Mutating a minibinder against a DUF4936 domain

The surface covered by the binder was a mostly helical patch on the DUF4936 domain-containing protein of Pigmentiphaga litoralis. It combined small alanine side chains with a proline, tryptophans and a histidine, along with several charged residues. All the structures and outcomes described here came from computation, and none was measured in an experiment.

Target sequence: MSVSSHLYVYYKLADADQAAARLLAFQVLDAGKPWCDRTALQRRPELRDGVSTWMETYENVWDIGALEHAINAAAISSGLSARLASPRHAEIFEDIPVSLDFGSIE

Starting binder, 89 residues: MRFAEKMRRWFEANEELIRERFRRSWERRGDVALGETKFQNVAIAVYSAAEGASSEESARRAFEKLLEILERDAGISREEAERLFDEVN

Co-folded model of the target and the binder:
């Protein structure tokens, strides 16, 4: 067992909300840090009809339930959820191994 | 005692100390509001572990991350944090 899991949370927000949402989204990422190795905040480079798409990334998550509990609580309490133009969407991905690890690479 | 329960007791016993250390650290950095946010995120992690989403292993790993956060963002050394944790019954 050594499959790494990652959580991606994405949503849309109006251009006018991006400055305030940035501060709140980093607050949410911070709440996730005890449950994963790395966090990042990214967005699509283009606006479409005045709307931007952002993505929170949580890499190498060892407790998805605890992570989701923490970031969902933070998204509500920070006020981030109230500013969004869409719900928060979450997707879990696992690494697909490059090779079998059990001492038999060659 | 379950590790997540000990984490909760540790946090409650030392809440004011930890909060003040975040405040001092971020006051010097010019962003007291961010210091309070980072303190609240420690509380969220502790209560997320205690409220039932965590295994013993997951709670221990989260605590290791919290020790890193306390040292980096609150100026609480690992040794000090572990001593406070060990003093909780």
């Amino acid at each position: 067992m050594s499959v790494s899991s990652h959580l991606y949370v994405y949503y849309k927000l109006a251009d006018a909300d991006q400055a305030a949402a940035r501060l709140l989204a980093f607050q949410v990422l911070d709440a996730g840090k005890p449950w994963c190795d790395r966090t990042a905040l990214q967005r699509r480079p283009e606006l479409r009809d005045g709307v931007s798409t952002w993505m929170e990334t949580y890499e190498n998550v060892w407790d998805i339930g605890a992570l989701e509990h923490a970031i969902n609580a933070a998204a509500i309490s920070s006020g981030l959820s109230a500013r969004l133009a869409s719900p928060r969407h979450a997707e879990i991905f696992e690494d697909i191994p490059v090779s079998l690890d059990f001492g038999s690479i060659e | 005692m379950r590790f997540a329960e000990k984490m909760r007791r540790w946090f409650e016993a030392n809440e004011e100390l930890i909060r003040e250390r975040f405040r001092r650290s971020w006051e010097r950095r010019g962003d007291v509001a961010l210091g309070e946010t980072k303190f609240q995120n420690v509380a969220i992690a502790v209560y997320s572990a205690a409220e039932g989403a965590s295994s013993e292993e997951s709670a221990r790993r989260a605590f290791e991350k919290l020790l890193e956060i306390l040292e980096r963002d609150a100026g609480i050394s690992r040794e000090e944090a572990e001593r406070l944790f060990d003093e909780v019954n």

The binder's second helix lay across target residues Q27 to W35 and reached H69, A70 and A74 on another target helix. Its third helix met the target's P34, W35, W62 and D63. Each candidate was made by mutating the parent, meaning the best binder up to that point, and was compared with it.

Candidate 1. R61Y, in the third helix, greatly reduced predicted binding. The arginine had rested against the target's W62, and with tyrosine the complex could not be modelled reliably. A rigid ring may be a poor substitute for a long, flexible side chain here, but there were no dependable contacts to check this against.

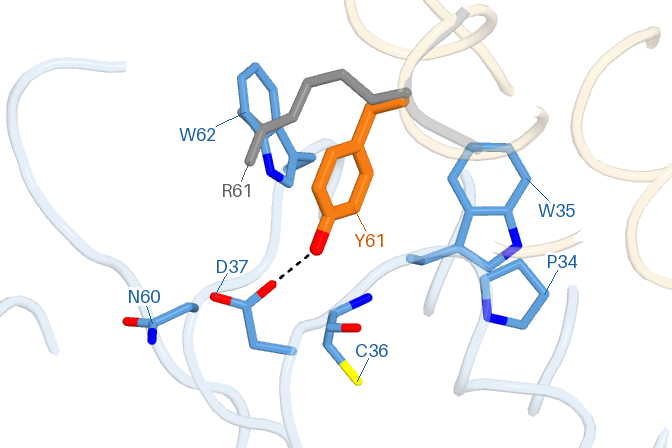
R61Y near target residues P34, W35, D37 and W62, with the old side chain gray, the new one orange and the target's residues blue. Here and below, any dashes link polar atoms that lie close in one sampled model; some don't hold up in repeat predictions, and the text doesn't count them.

Candidate 2. With N41L, in the second helix, predicted binding was essentially unchanged. Leucine still touched the target's D30 and A31 but lacked the asparagine's hydrogen bond to the Q27 backbone. Elsewhere, binder K38 lost its salt bridge to D30 and binder L66 left P34, while binder S48 bonded to the target's A70 backbone. Gains and losses may have cancelled, and the parent stayed.

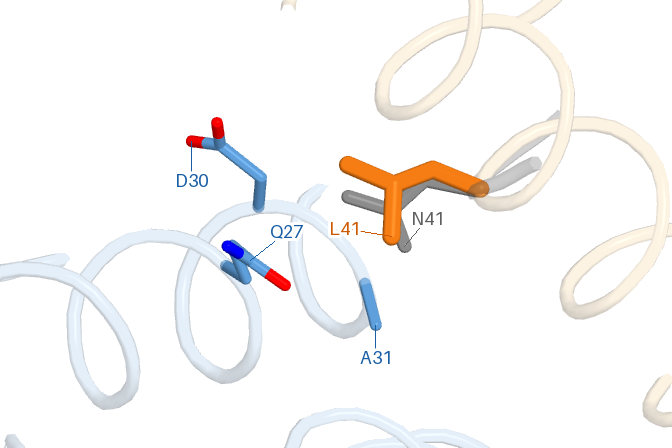
N41L beside target residues Q27, D30 and A31.

Candidate 3. K38F, also in the second helix, was predicted to bind worse. The lysine had formed a salt bridge with the target's D30, despite sitting near the like charge of target K33. Phenylalanine only grazed D30, so any relief from repulsion apparently failed to repay the lost ion pair.

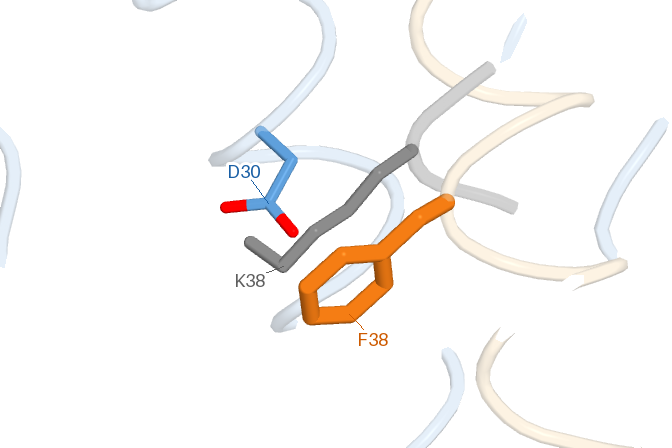
K38F with the target's D30.

Candidate 4. N41D gave a predicted loss. Aspartate remained against the target's D30 and A31, but gave up the hydrogen bond to Q27 and placed a negative charge beside that of D30. Since leucine had shed the same bond without a net penalty, repulsion was the likelier cause.

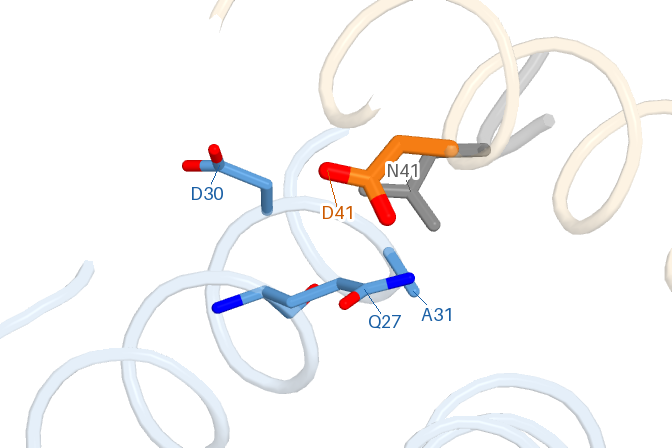
N41D next to Q27, D30 and A31 of the target.

Candidate 5. F63Y, in the third helix, made no appreciable difference to predicted binding. Neither ring had any lasting contact with the target, so the added hydroxyl had no evident partner there. The mutation was not kept.

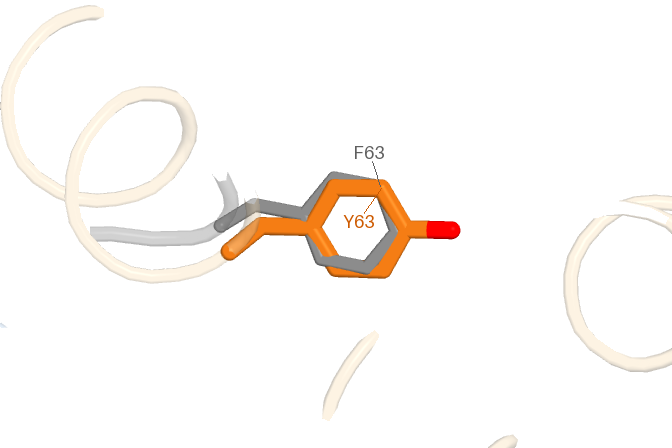
F63Y, with no target residue close enough to be drawn.

Candidate 6. K38L/A62V reduced predicted binding, and no trustworthy arrangement of the complex emerged. Leucine removed the charge that had paired with the target's D30, while valine added branched bulk where the third-helix alanine had fitted against the target's P34 and W35. Either change could have been responsible.

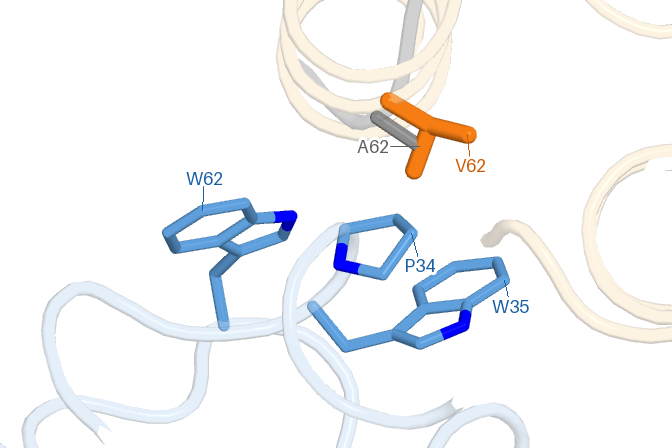
A62V, one mutation of the pair, by target residues P34, W35 and W62.

Candidate 7. N41A improved predicted binding and became the parent. Alanine kept the contacts with the target's D30 and A31 without the hydrogen bond to Q27, and binder E51 came to rest against target H69. Set beside leucine and aspartate, this suggested that a small, uncharged side chain let the helix seat best. Alanine's strong preference for helices may also have helped.

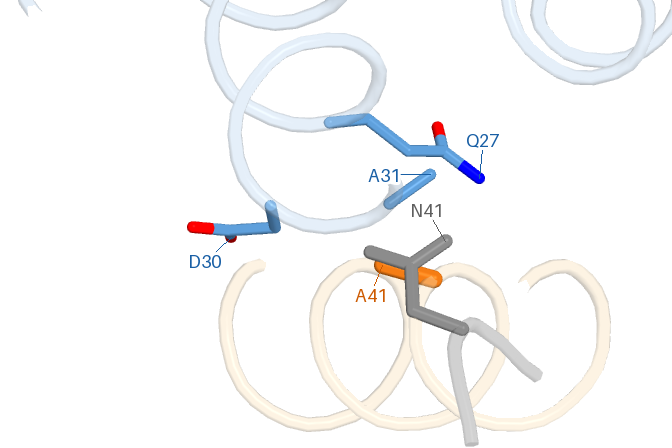
N41A facing the target's Q27, D30 and A31.

Candidate 8. With A41L/I44F, the modelled interface deteriorated sharply. Leucine touched the same target residues as alanine had. At binder position 44, isoleucine had covered the target's A70 and A74, whereas phenylalanine shifted to H69, A70 and A73, and binder S48 lost its hold on H69. The added bulk may have lifted the second helix. Leucine had already looked less suitable than alanine, so the ring could not take all the blame.

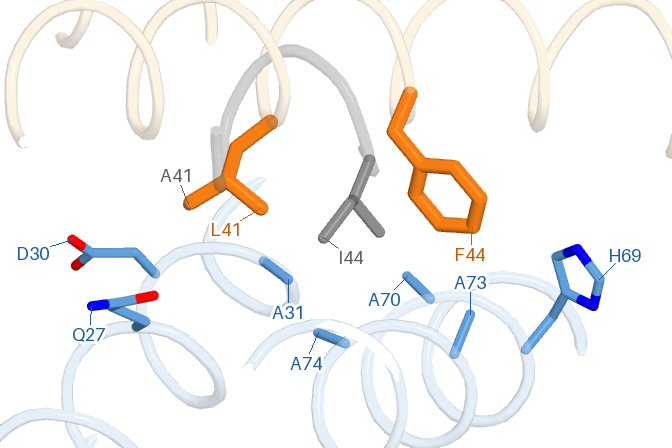
I44F and A41L with target residues D30, A31, H69, A70, A73 and A74.

Candidate 9. R28E/S48A left predicted binding about where it was, and was set aside. Binder position 28, in the first helix, stayed clear of the target. Alanine at 48 still lay against the target's H69 and A70 but could not hydrogen-bond to the histidine. Binder E51 took up such a bond, perhaps compensating for the missing hydroxyl.

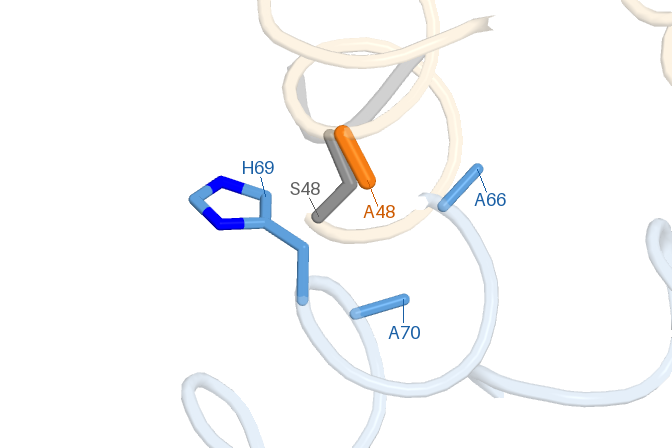
The S48A mutation with the target's A66, H69 and A70.

Candidate 10. For A53K, in the loop after the second helix, a loss was predicted. Alanine had touched the target's W35, but lysine found no stable partner, and the backbone of binder S54 lost its hydrogen bond to target D63. New bonds from binder S48 and E51 to the target's A70 backbone and H69 apparently did not offset the disturbance to the loop.

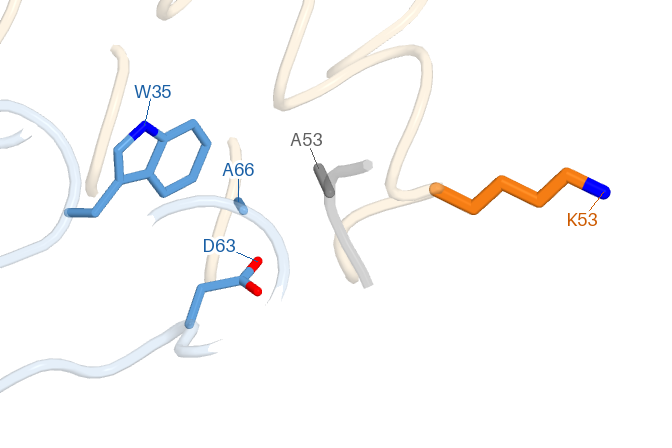
A53K near target residues W35, D63 and A66.

Candidate 11. G52H, at the end of the second helix, produced a large predicted gain and was carried forward. Glycine had scarcely reached the target's D63 and A66, whereas histidine lay against A66 and H69 and hydrogen-bonded to the latter, seemingly filling vacant space. Binder S48 and E51 gave up their packing with H69, but S48 bonded to the target's A66 backbone. In the third helix, the S58 backbone bonded to target W62, and K65 formed a salt bridge with target D37.

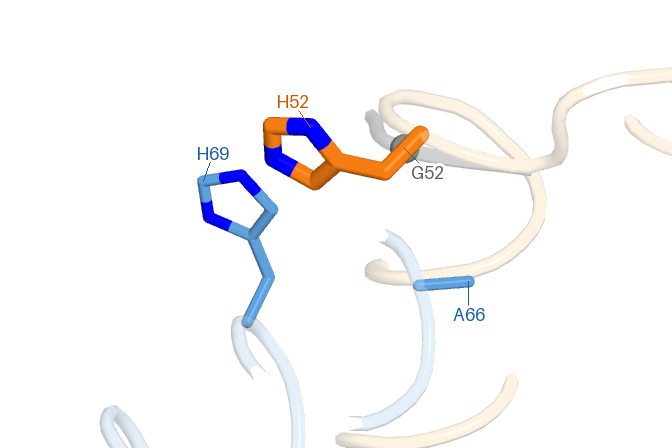
G52H alongside the target's A66 and H69.

Candidate 12. A45S/A74G was predicted to bind better and became the next parent. Serine, in the second helix, kept the contact with the target's P34 and added a hydrogen bond to the A31 backbone, while binder S48 settled against target H69 again. The binder's position 74 made no persistent target contact before or after. The new bond was the more obvious explanation, although neither mutation was tested alone.

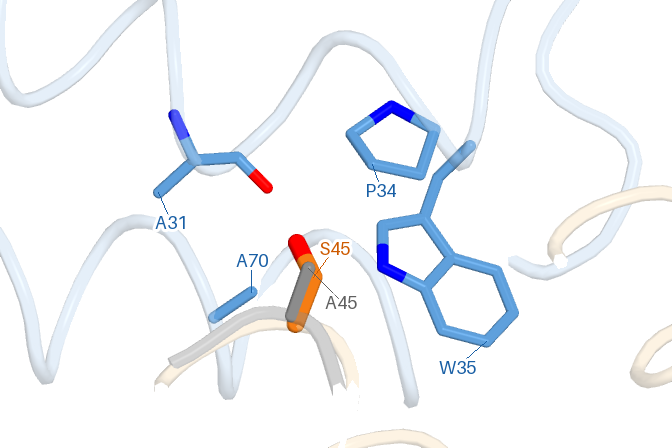
The A45S mutation among target residues A31, P34, W35 and A70.

Candidate 13. K38N lowered predicted binding. Asparagine still reached the target's D30, but through a neutral hydrogen bond in place of the salt bridge, and the backbone bond from binder S58 to target W62 disappeared. Polarity alone did not seem to replace the positive charge.

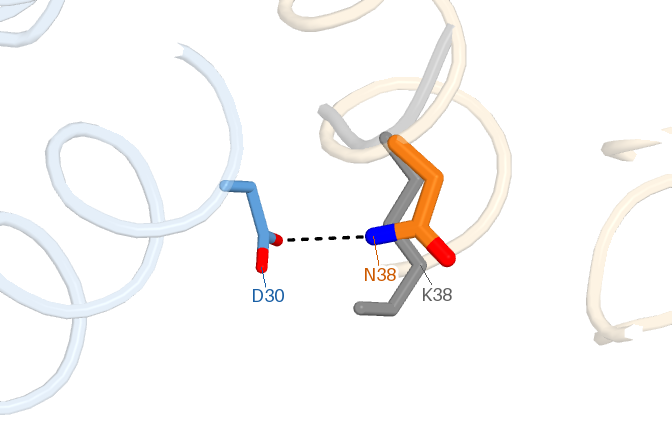
K38N opposite the target's D30.

Candidate 14. After H52F, predicted binding was much the same, so the parent kept its histidine. Phenylalanine covered the target's A66 and H69 without any hydrogen bond to H69. This implied that the advantage over glycine came mainly from having a ring occupy the space.

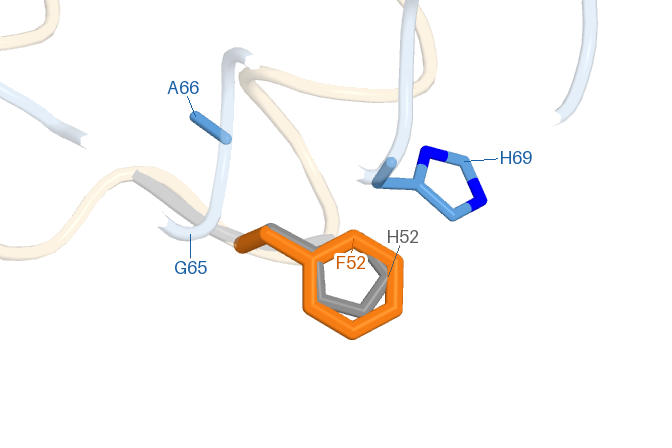
H52F with target residues G65, A66 and H69.

Candidate 15. The modelled interface deteriorated with K38N/S48Y. Asparagine again traded the salt bridge to target D30 for a hydrogen bond. Tyrosine reached the target's A73, abandoning the serine's contacts with A66, H69 and A70, and binder H52 came away from A66. Binder A49 and A53 did gain contacts, with target A70 and W35 respectively. Because K38N alone had brought a predicted loss, the tyrosine's share remained uncertain.

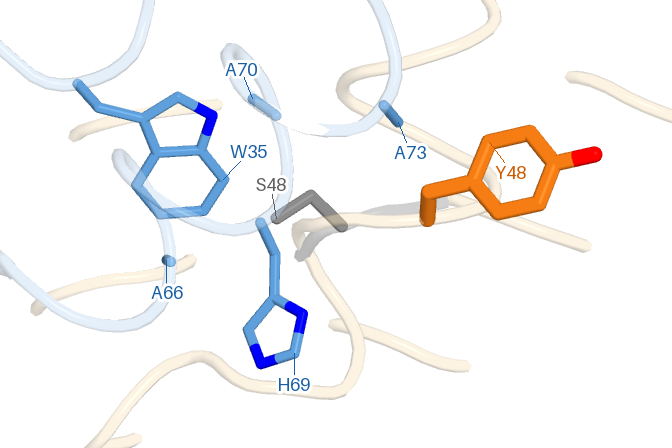
The S48Y mutation near the target's W35, A66, H69, A70 and A73.

Candidate 16. A62K was predicted to bind far worse. The alanine had nestled against the target's P34 and W35, whereas lysine formed a salt bridge with target D63 in a different binding orientation. The long, charged side chain probably could not fit the original site, and its new ion pair did not make up for the rearrangement.

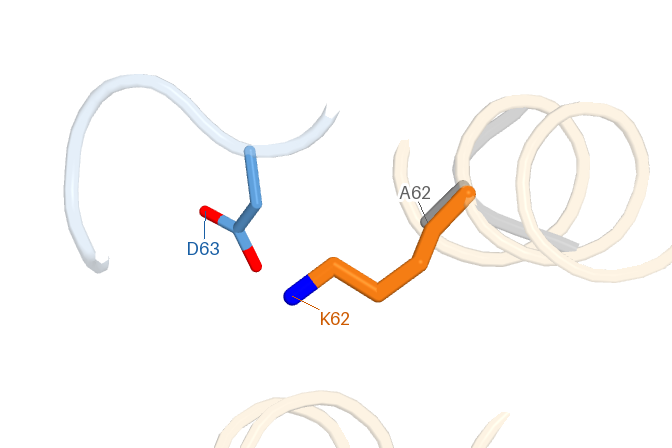
A62K and the target's D63, with the old binder laid onto the new pose.

Candidate 17. S45V brought a predicted loss. Valine touched the target's A31, P34 and W35, but could not make the serine's hydrogen bond to the A31 backbone. Binder A41 also parted from A31, and binder S58 and K65 lost their links to target W62 and D37. The branched side chain may have wedged the two surfaces apart.

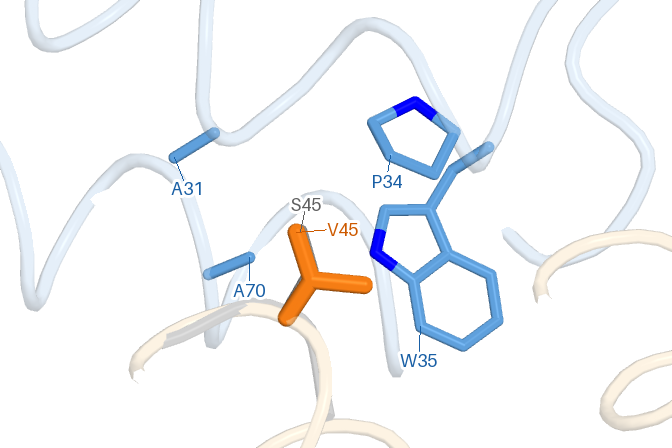
S45V beside target residues A31, P34, W35 and A70.

Candidate 18. S54N, in the loop, left predicted binding effectively unchanged and was not adopted. Like serine, asparagine hydrogen-bonded to the target's D63 through both backbone and side chain. Its additional packing against D63 brought no evident benefit.

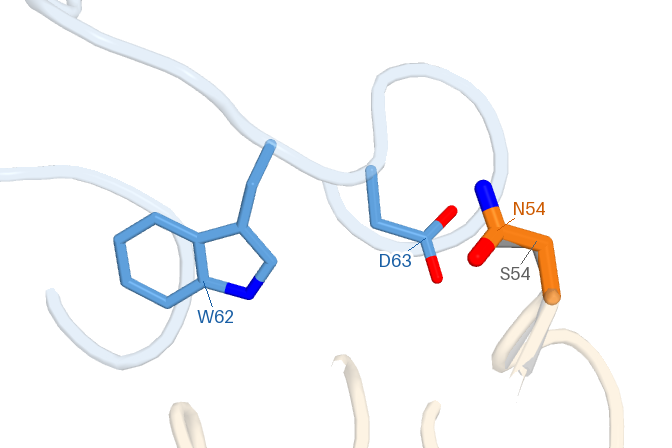
S54N with the target's W62 and D63.

Candidate 19. With K38V, predicted binding was reduced. The short, nonpolar valine hardly reached the target's D30. As with phenylalanine and asparagine, the missing salt bridge was the simplest explanation.

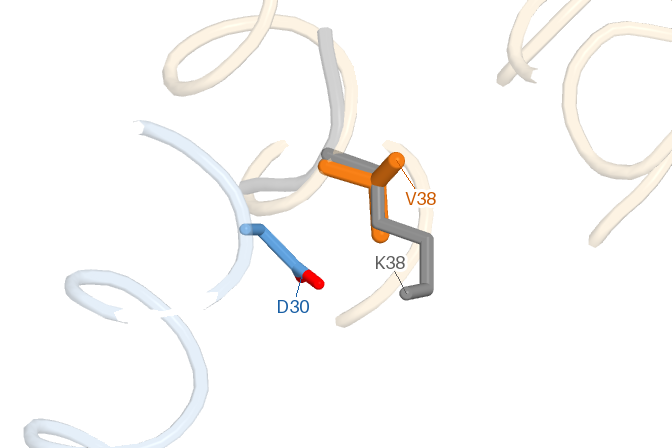
K38V near D30 of the target.

The best design overall was candidate 12, which differed from the start by N41A/A45S/G52H/A74G. It was predicted to bind far better than the starting binder, and its interface was modelled with confidence.

Final binder sequence: MRFAEKMRRWFEANEELIRERFRRSWERRGDVALGETKFQAVAISVYSAAEHASSEESARRAFEKLLEILERDGGISREEAERLFDEVN

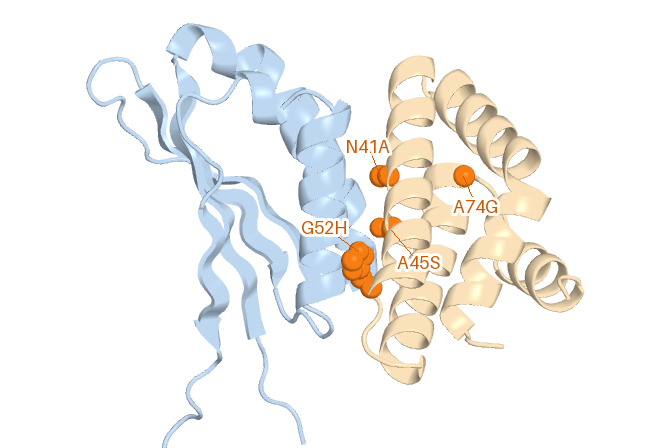
The whole final complex, with the target pale blue, the binder pale orange and the side chains that differ from the start as orange spheres.

For this target, the predictions favored a second helix with small side chains in the middle and a ring at its end. Binder position 41 did best as alanine against the target's D30 and A31, and the best design had serine at 45, bonded to the A31 backbone, with I44 and S48 lying along the target's other helix. At binder position 52, histidine or phenylalanine could cover target A66 and H69, and this ring gave the largest predicted gain. Binder position 38 favored lysine, paired with target D30, over every neutral replacement tried.

In the binder's loop and third helix, the models favored alanine at 53, serine or asparagine at 54 to bond with target D63, arginine at 61 against target W62, and alanine at 62 against target P34 and W35. Binder S58 and K65 added links to the target's W62, D63 and D37, though neither was varied. The predictions argued against a negative charge at binder position 41, valine at 45, lysine at 53 or 62, and tyrosine at 61. They also discouraged large rings at 44 and 48, though less conclusively, since those were tried only alongside other mutations.